The target is an amidohydrolase-related domain-containing protein from an unclassified Candidatus Rokubacteria bacterium, and the sequence used here may be only one of its domains.

Target sequence: MHRHGMVRVVDYPADTTLAAASIVFGGIADRFPGLIVVLAHGGGFYSHRAGRLERPYTLQPPPKPAHSALDRLRWFHYDTITHLPRALRYLVDLVGAERIVRGSDAPFDIGDLTPVESVREAGLGEANERAILDTNPACLFALSARQ

Starting binder sequence: HRRDVAVFLLRSRENARGDPERRVRALERMPERARPRAAPEGAPRIVLIVEPPRSEAARRAFPLPPLVVDNLGPRARVVERVRDPDFELERIEH

Predicted structure:
Amino acid sequence: MHRHGMVRVVDYPADTTLAAASIVFGGIADRFPGLIVVLAHGGGFYSHRAGRLERPYTLQPPPKPAHSALDRLRWFHYDTITHLPRALRYLVDLVGAERIVRGSDAPFDIGDLTPVESVREAGLGEANERAILDTNPACLFALSARQ
Amino acid sequence: HRRDVAVFLLRSRENARGDPERRVRALERMPERARPRAAPEGAPRIVLIVEPPRSEAARRAFPLPPLVVDNLGPRARVVERVRDPDFELERIEH
Repeated sequence: MHRHGMVRVVDYPADTTLAAASIVFGGIADRFPGLIVVLAHGGGFYSHRAGRLERPYTLQPPPKPAHSALDRLRWFHYDTITHLPRALRYLVDLVGAERIVRGSDAPFDIGDLTPVESVREAGLGEANERAILDTNPACLFALSARQ
Repeated sequence: HRRDVAVFLLRSRENARGDPERRVRALERMPERARPRAAPEGAPRIVLIVEPPRSEAARRAFPLPPLVVDNLGPRARVVERVRDPDFELERIEH
């Protein structure tokens, strides 16, 4: 049985999902409210699983985090790397464009991949495209005009 | 005046065990280590970029992830690396 490719396709997004869940259930977001967390690859599976995480949160006895994984869905930031235009549109609908920052696909040795083409394929509208491609990165990273 | 921003990359080691409690403990160490010597006016905003593990060959060929290069530019560089049994934590300047 071959497992080629599954480490990057399954395990890496699962790692990101586990990290996001750990940040929430470990109380990190509560203890460090000014911390900005950007999740690579559209947050892995986190956005799809946040609703499912409500049950463990409901069943968890105190002490527990002040907010559930679903409550924290819009606390995280996400890159645009979802590998499918409809998946990016779903993410935007779920978390809001203001939480999304442009990224390019990896690996970097396969040619010119641009976040503009990926974002435009999702059909998000001009305002959301401008936010994801320009406004949100500038705000997150405190970028200013260099000229 | 805008607040200074400190950008950090956080990656699991390729062979790290998937243990939520270890992740929490490592993350708790990270904010204190990311805090610069503060001016009296306050601490910088910390941006933590969470990325999956990468092979050594990929790290050698592309030391900065696309998210960093796309948003901070090709002159961004690692200026500090904090070792941890479960993670790599790197500070980025641009």

No laboratory affinity measurement supports anything that follows: the structures are modelled, and the verdicts on binding are predictions.

The first design carries the edit R35E, which swaps a positive side chain for a negative one. Arg35 sits in a loop of the binder and has no steady contact with the target. The edit is predicted to leave binding about unchanged, so the starting binder remains the working design. Glu35 finds no steady partner either. A likely reading is that even a full charge reversal matters little where the side chain reaches nothing on the target.

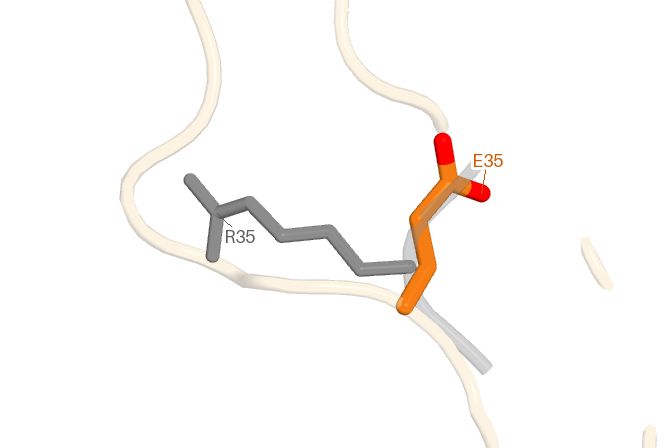
R35E in close-up, with the old side chain in gray and the new one in orange; no target residue, which would be blue, is close enough to be drawn. Dashes in these pictures mark polar contacts in a single prediction; the discussion ignores those that don't recur across predictions.

The next design carries E28D, which keeps the acid but shortens the side chain. Glu28, on the binder's second helix, rests against the target's Ile28 and forms a salt bridge with the target's Arg31. By the score the two designs are about level, and the working design stays as it was. Asp28 gives up the packing on Ile28 but keeps the salt bridge. Perhaps the retained charge pairing makes up for the lost contact.

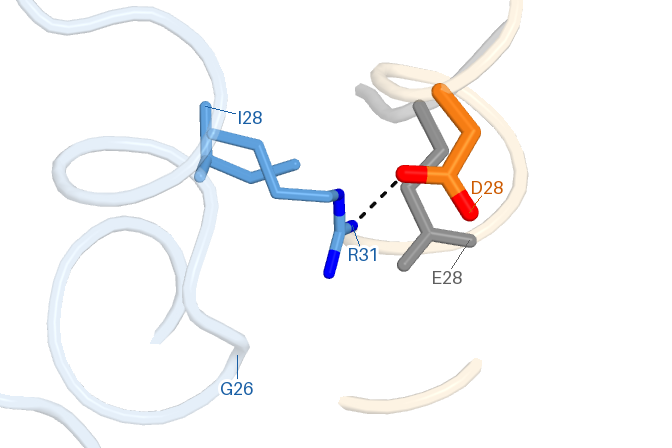
E28D in close-up, with the target's Gly26, Ile28 and Arg31.

E28M tries the opposite trade at the same position, with a side chain of similar length but no charge. In the working design, Glu28 still has both its packing on Ile28 and its salt bridge with Arg31. This design underperforms in silico, and Glu28 is kept. Met28 holds on to Ile28 but cannot pair with Arg31. Elsewhere, the binder's Leu48 gains a contact with Val37 while its Arg23 loses one with Ser22. Taken with E28D, the result suggests that the negative charge counts for more here than the greasy contact.

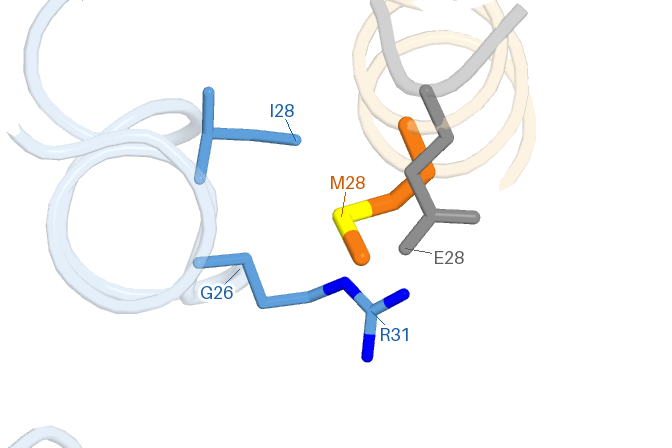
E28M in close-up, with the target's Gly26, Ile28 and Arg31.

D70E lengthens an acidic side chain on the binder's fourth helix. Asp70 hydrogen-bonds through its side chain to Ser104 of the target, both to that residue's backbone and to its side chain, while its own backbone hydrogen-bonds to Arg102. The edit is predicted to make no real difference, and Asp70 stays. Glu70 reaches a different set of partners: a salt bridge with Arg102, packing on Ser104 and Pro115, and a backbone hydrogen bond to Arg146. One polar network seems to replace another, which may be why the two come out even.

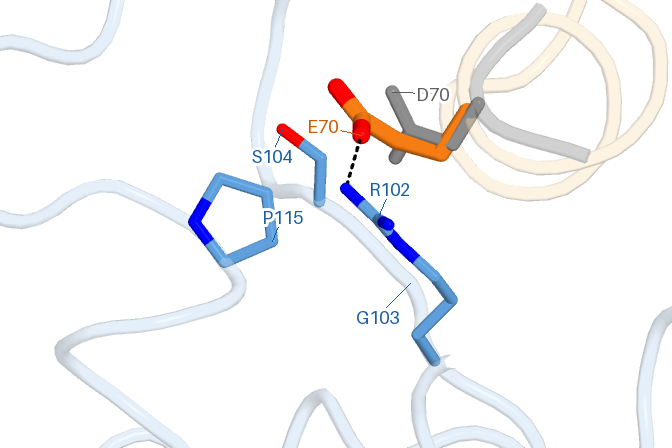
D70E in close-up, with the target's Arg102, Gly103, Ser104 and Pro115.

R45Y puts an aromatic ring in place of a long, charged side chain on the binder's second strand. Arg45 lies against the target's Ile36 and hydrogen-bonds through its side chain to the backbone of Cys139 and Leu140. The new design scores about the same, so Arg45 remains. That is surprising from the contacts alone, because Tyr45 only grazes Ile36 and the listed hydrogen bonds are gone. Nothing in the modelled interface shows what compensates for them.

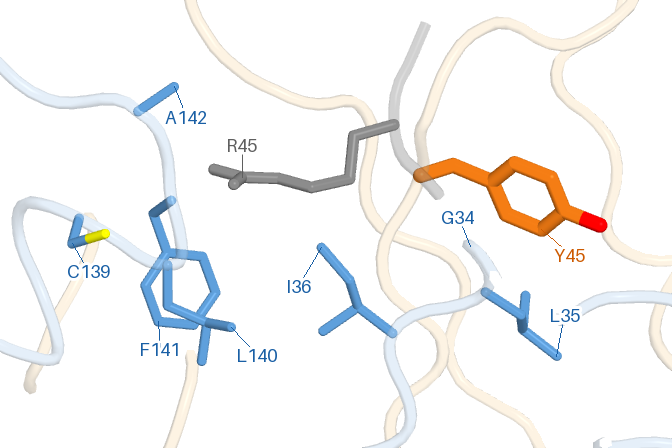
R45Y in close-up, with the target's Gly34, Leu35, Ile36, Cys139, Leu140, Phe141 and Ala142.

P53A trims a loop residue down to a single methyl group. Pro53 packs on the target's Tyr12 and also hydrogen-bonds to it through its own backbone. The edit is predicted to impair binding, and the proline is retained. Ala53 makes only slight contact with Tyr12 and Asp15, and the backbone hydrogen bond disappears. Arg23 of the binder also loses its packing on Leu18, although Leu67 and Asp70 pick up contacts with Asp79 and Ser104. The smaller side chain probably leaves too little surface against the tyrosine.

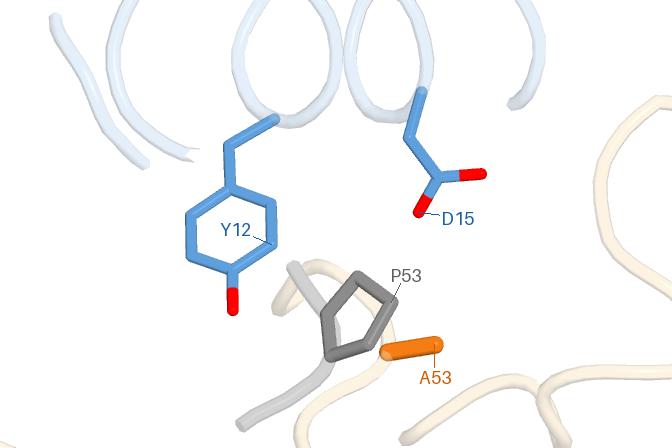
P53A in close-up, with the target's Tyr12 and Asp15.

R23K exchanges one positive side chain for another on the binder's second helix. Arg23 forms a salt bridge with the target's Asp15 and packs along Leu18, Ala19 and Ser22. The lysine version is inferior by the score, and Arg23 is kept. Lys23 preserves the salt bridge but none of the packing. Two contacts elsewhere also go, that of Glu28 with Ile28 and the backbone hydrogen bond from Pro53 to Tyr12, while Ala58 and Asp70 gain packing on Phe108 and Ser104. It appears that charge alone is not enough here, and that arginine's larger head group earns its place by covering neighboring residues.

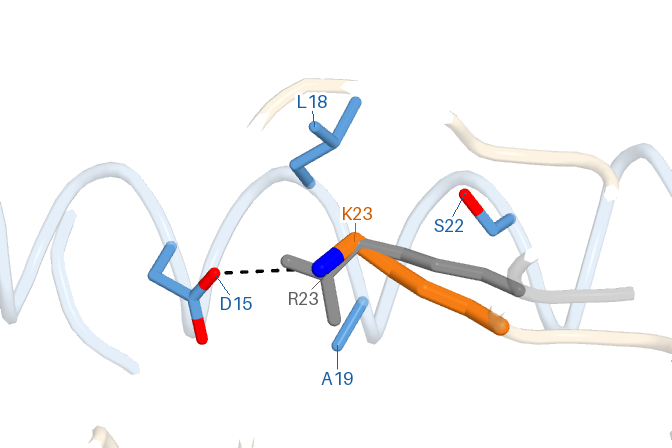
R23K in close-up, with the target's Asp15, Leu18, Ala19 and Ser22.

P66L replaces a proline on the binder's fourth helix with a bulkier, more flexible hydrophobic residue. Pro66 packs on Ser104, Ala106 and Phe108 of the target. This design, too, underperforms in silico, and the proline stays. Leu66 keeps Phe108 and touches Asp105, but leaves Ser104 and Ala106. On the second helix, Arg23 and Glu28 lose their packing on Leu18 and Ile28, even though Leu48, Ala58 and Leu67 each gain a contact. The compact proline may simply suit this spot better than a larger side chain.

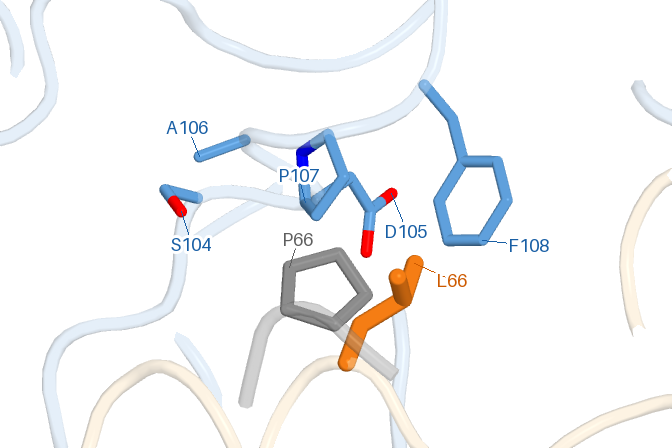
P66L in close-up, with the target's Ser104, Asp105, Ala106, Pro107 and Phe108.

L48F enlarges a hydrophobic side chain on the binder's second strand. Leu48 pairs backbone to backbone with the target's Ile36 and Val38, but its side chain has no listed contact of its own. The edit is predicted to improve binding, and the design with Phe48 becomes the working design. The strand pairing is unchanged, and the aromatic ring now packs on Leu35. Leu67 also gains a contact with Asp79. The likeliest benefit is the added hydrophobic surface against Leu35.

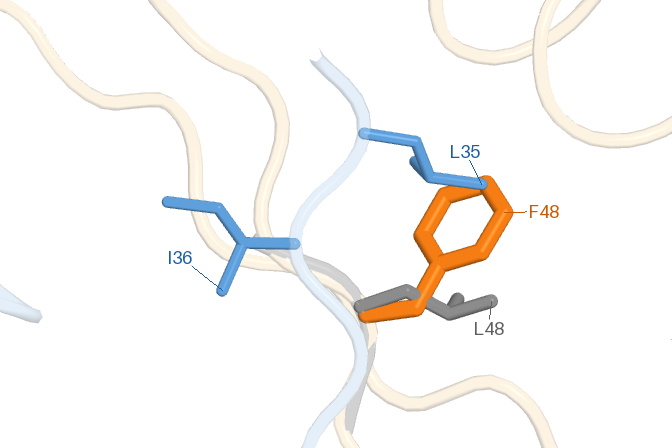
L48F in close-up, with the target's Leu35 and Ile36.

V50I, made on the Phe48 design, adds one carbon to a side chain on the same strand. Val50 packs on the target's Leu39 and pairs through its backbone with Val38 and Ala40. The score barely separates the two designs, so Val50 is kept. Ile50 retains all of this and adds packing on Val37, and Asn71 gains a backbone hydrogen bond to Arg146. Valine may already fill most of what this spot offers, leaving little for a slightly larger side chain to add.

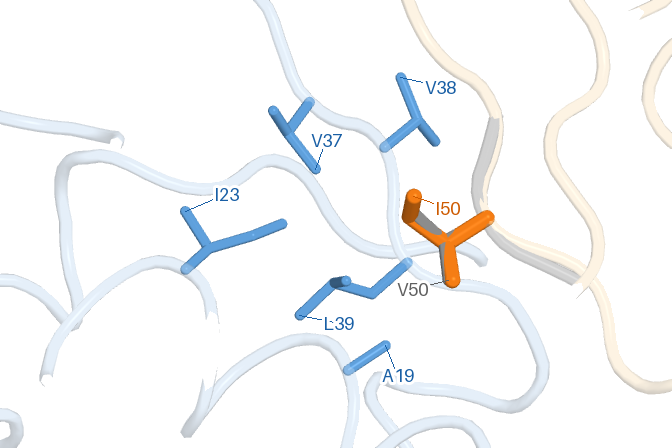
V50I in close-up, with the target's Ala19, Ile23, Val37, Val38 and Leu39.

D70F returns to the fourth helix, this time with a large aromatic side chain in place of the acid. In the working design, Asp70 packs on Gly103 and hydrogen-bonds through its side chain to the backbone and side chain of Ser104. The edit is predicted to impair binding severely, and Asp70 remains. The model does not settle on a trustworthy arrangement for this variant, so there are no new contacts to interpret. Still, phenylalanine's side chain cannot hydrogen-bond to Ser104, whereas Glu70, which scored level, stayed polar. Losing that polarity is a plausible cause.

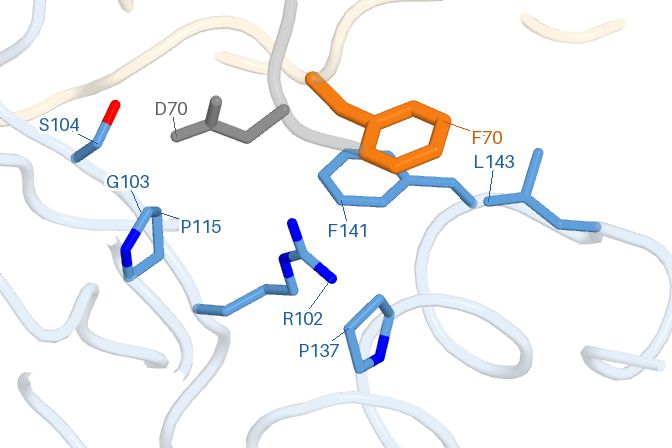
D70F laid onto the earlier design's pose, with the target's Arg102, Gly103, Ser104, Pro115, Pro137, Phe141 and Leu143.

P31V swaps a proline on the binder's second helix for a branched aliphatic residue. Pro31 packs on the target's Phe32. The valine version outperforms the working design in silico and takes its place, so Val31 now joins Phe48. Val31 packs on Phe32 just as the proline did. Elsewhere, Val50 gains a contact with Thr16, and Ser12 trades a hydrogen bond with Asp15 for packing against it. These changes are small, and the contacts do not clearly explain the gain.

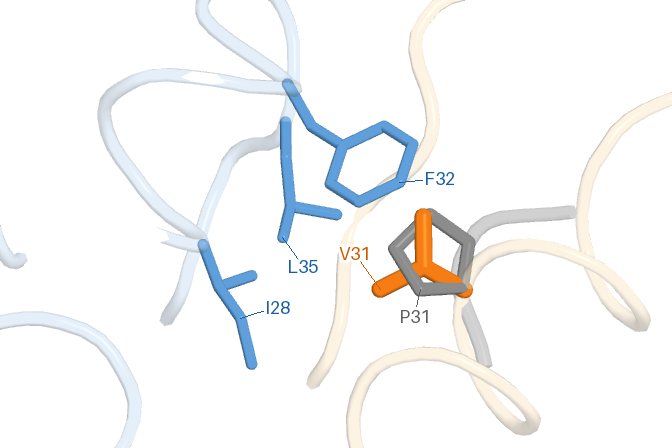
P31V in close-up, with the target's Ile28, Phe32 and Leu35.

L72I, on the fourth helix, moves the branch point of a hydrophobic side chain without changing its size. Leu72 packs on the target's Phe141. Binding is predicted to stay about the same, and Leu72 is retained. Ile72 makes the same contact with Phe141, while Glu28 gains packing on Arg31 and Pro53 a backbone hydrogen bond to Tyr12. With size and greasiness matched, this position seems indifferent to the shape of the side chain.

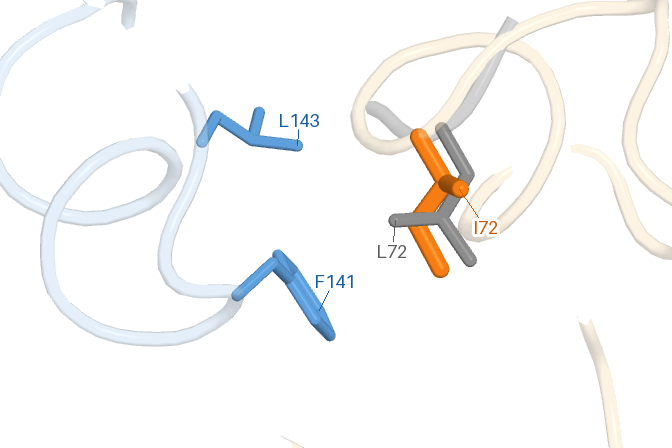
L72I in close-up, with the target's Phe141 and Leu143.

F48L puts the starting binder's leucine back at position 48, now alongside Val31. Phe48 packs on Leu35 and keeps the strand pairing with Ile36 and Val38. The edit is predicted to impair binding, and Phe48 stays. Leu48 preserves the pairing but loses Leu35. Around Asp15 the contacts reshuffle: Arg23 gains a salt bridge with it as Arg17 loses one, and Ser12 regains its hydrogen bond. Since the aromatic ring is favored both with Pro31 and with Val31, its packing on Leu35 is a reasonable explanation.

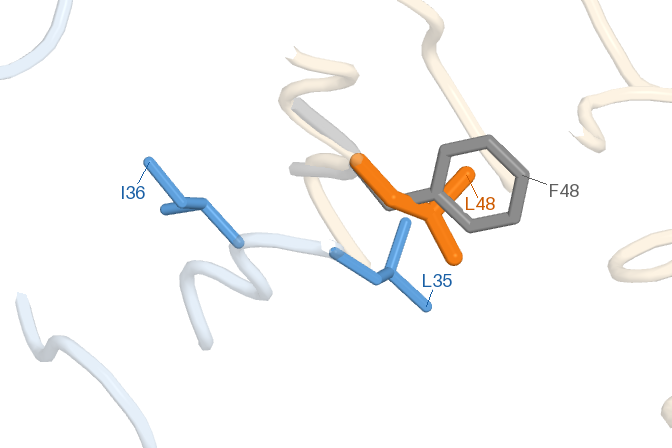
F48L in close-up, with the target's Leu35 and Ile36.

F48E places a negative charge at the same position. Phe48 has the contacts just described, with its ring on Leu35 and its backbone paired with Ile36 and Val38. The design is far inferior by the score, and Phe48 is kept once more. The binder shifts in the model, and Glu48 comes only lightly against Val38, without the strand pairing. Arg45 loses its contacts with Ile36 and Cys139, although Val31 and Ile46 find new ones with Leu35 and Phe141. A charged side chain is probably a poor match for this greasy surface.

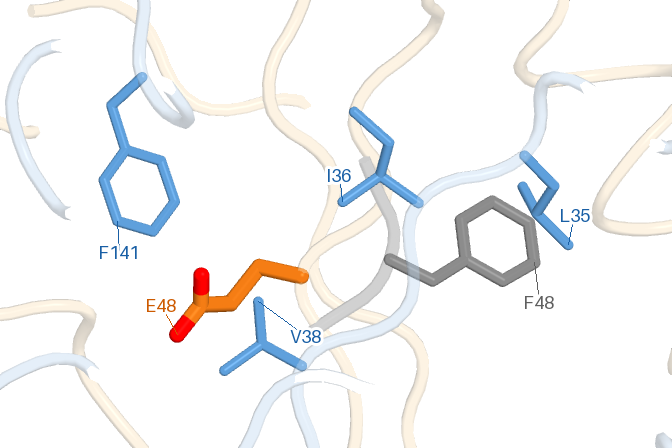
F48E in close-up, with the target's Leu35, Ile36, Val38 and Phe141.

R23Q removes the charge from position 23 but keeps a polar side chain. In the working design, Arg23 packs on the target's Leu18 and Ser22 and hydrogen-bonds to Ser22. The edit is predicted to weaken binding greatly, so Arg23 remains. Gln23 still touches Leu18 and hydrogen-bonds to Ser22, but no longer packs on Ser22. Farther away, Ser12 loses Asp15, and Asn71 loses its hydrogen bond to the backbone of Arg102 and its packing on Pro137. The local change looks modest for so large a drop; the missing positive charge near Asp15 may contribute.

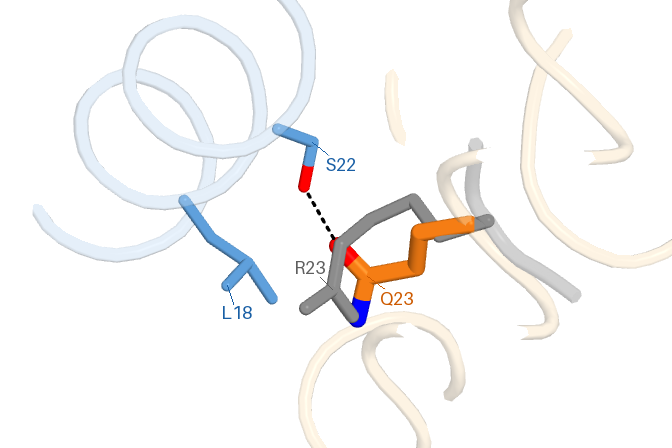
R23Q in close-up, with the target's Leu18 and Ser22.

The overall best is therefore the working design carrying L48F/P31V, which is predicted to bind far better than the starting binder.

Final binder sequence: HRRDVAVFLLRSRENARGDPERRVRALERMVERARPRAAPEGAPRIVFIVEPPRSEAARRAFPLPPLVVDNLGPRARVVERVRDPDFELERIEH

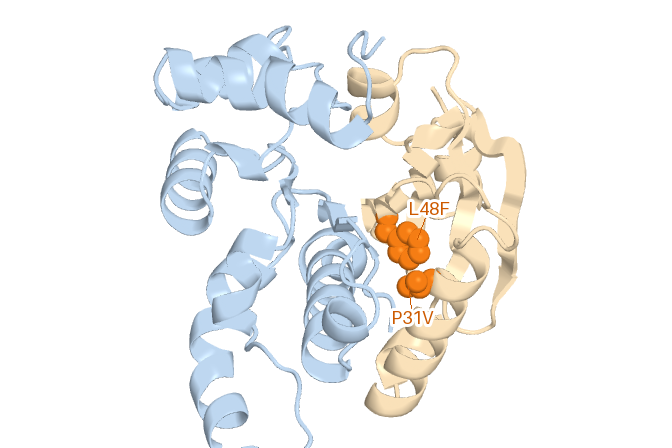
The whole final complex, with the target in pale blue, the binder in pale orange, and the side chains that differ from the start, Phe48 and Val31, as orange spheres.

The predictions favor a binder that lays a strand along the target's Ile36 to Ala40 and presents a hydrophobic, preferably aromatic, side chain at position 48 to meet Leu35. Phenylalanine is favored there over leucine, and a charge is to be avoided. Position 31, against Phe32, favors valine over proline, though the reason is unclear.

Near the target's Asp15, position 23 calls for arginine: lysine keeps the charge but loses packing, and uncharged glutamine fares worse still. Position 28 wants an acid to pair with Arg31, with aspartate serving about as well as glutamate and methionine falling short. Position 70, beside Arg102 and Ser104, likewise accepts either acid, while a bulky aromatic is best avoided. The prolines at 53 and 66 are worth keeping, since neither alanine at the first nor leucine at the second holds up.

Other positions are more forgiving. Valine or isoleucine serves at 50, leucine or isoleucine at 72, and arginine or tyrosine at 45, while the charge at 35 hardly matters. Across this interface, the predictions favor greasy side chains on the target's hydrophobic strand and charged or polar ones only where a partner waits for them.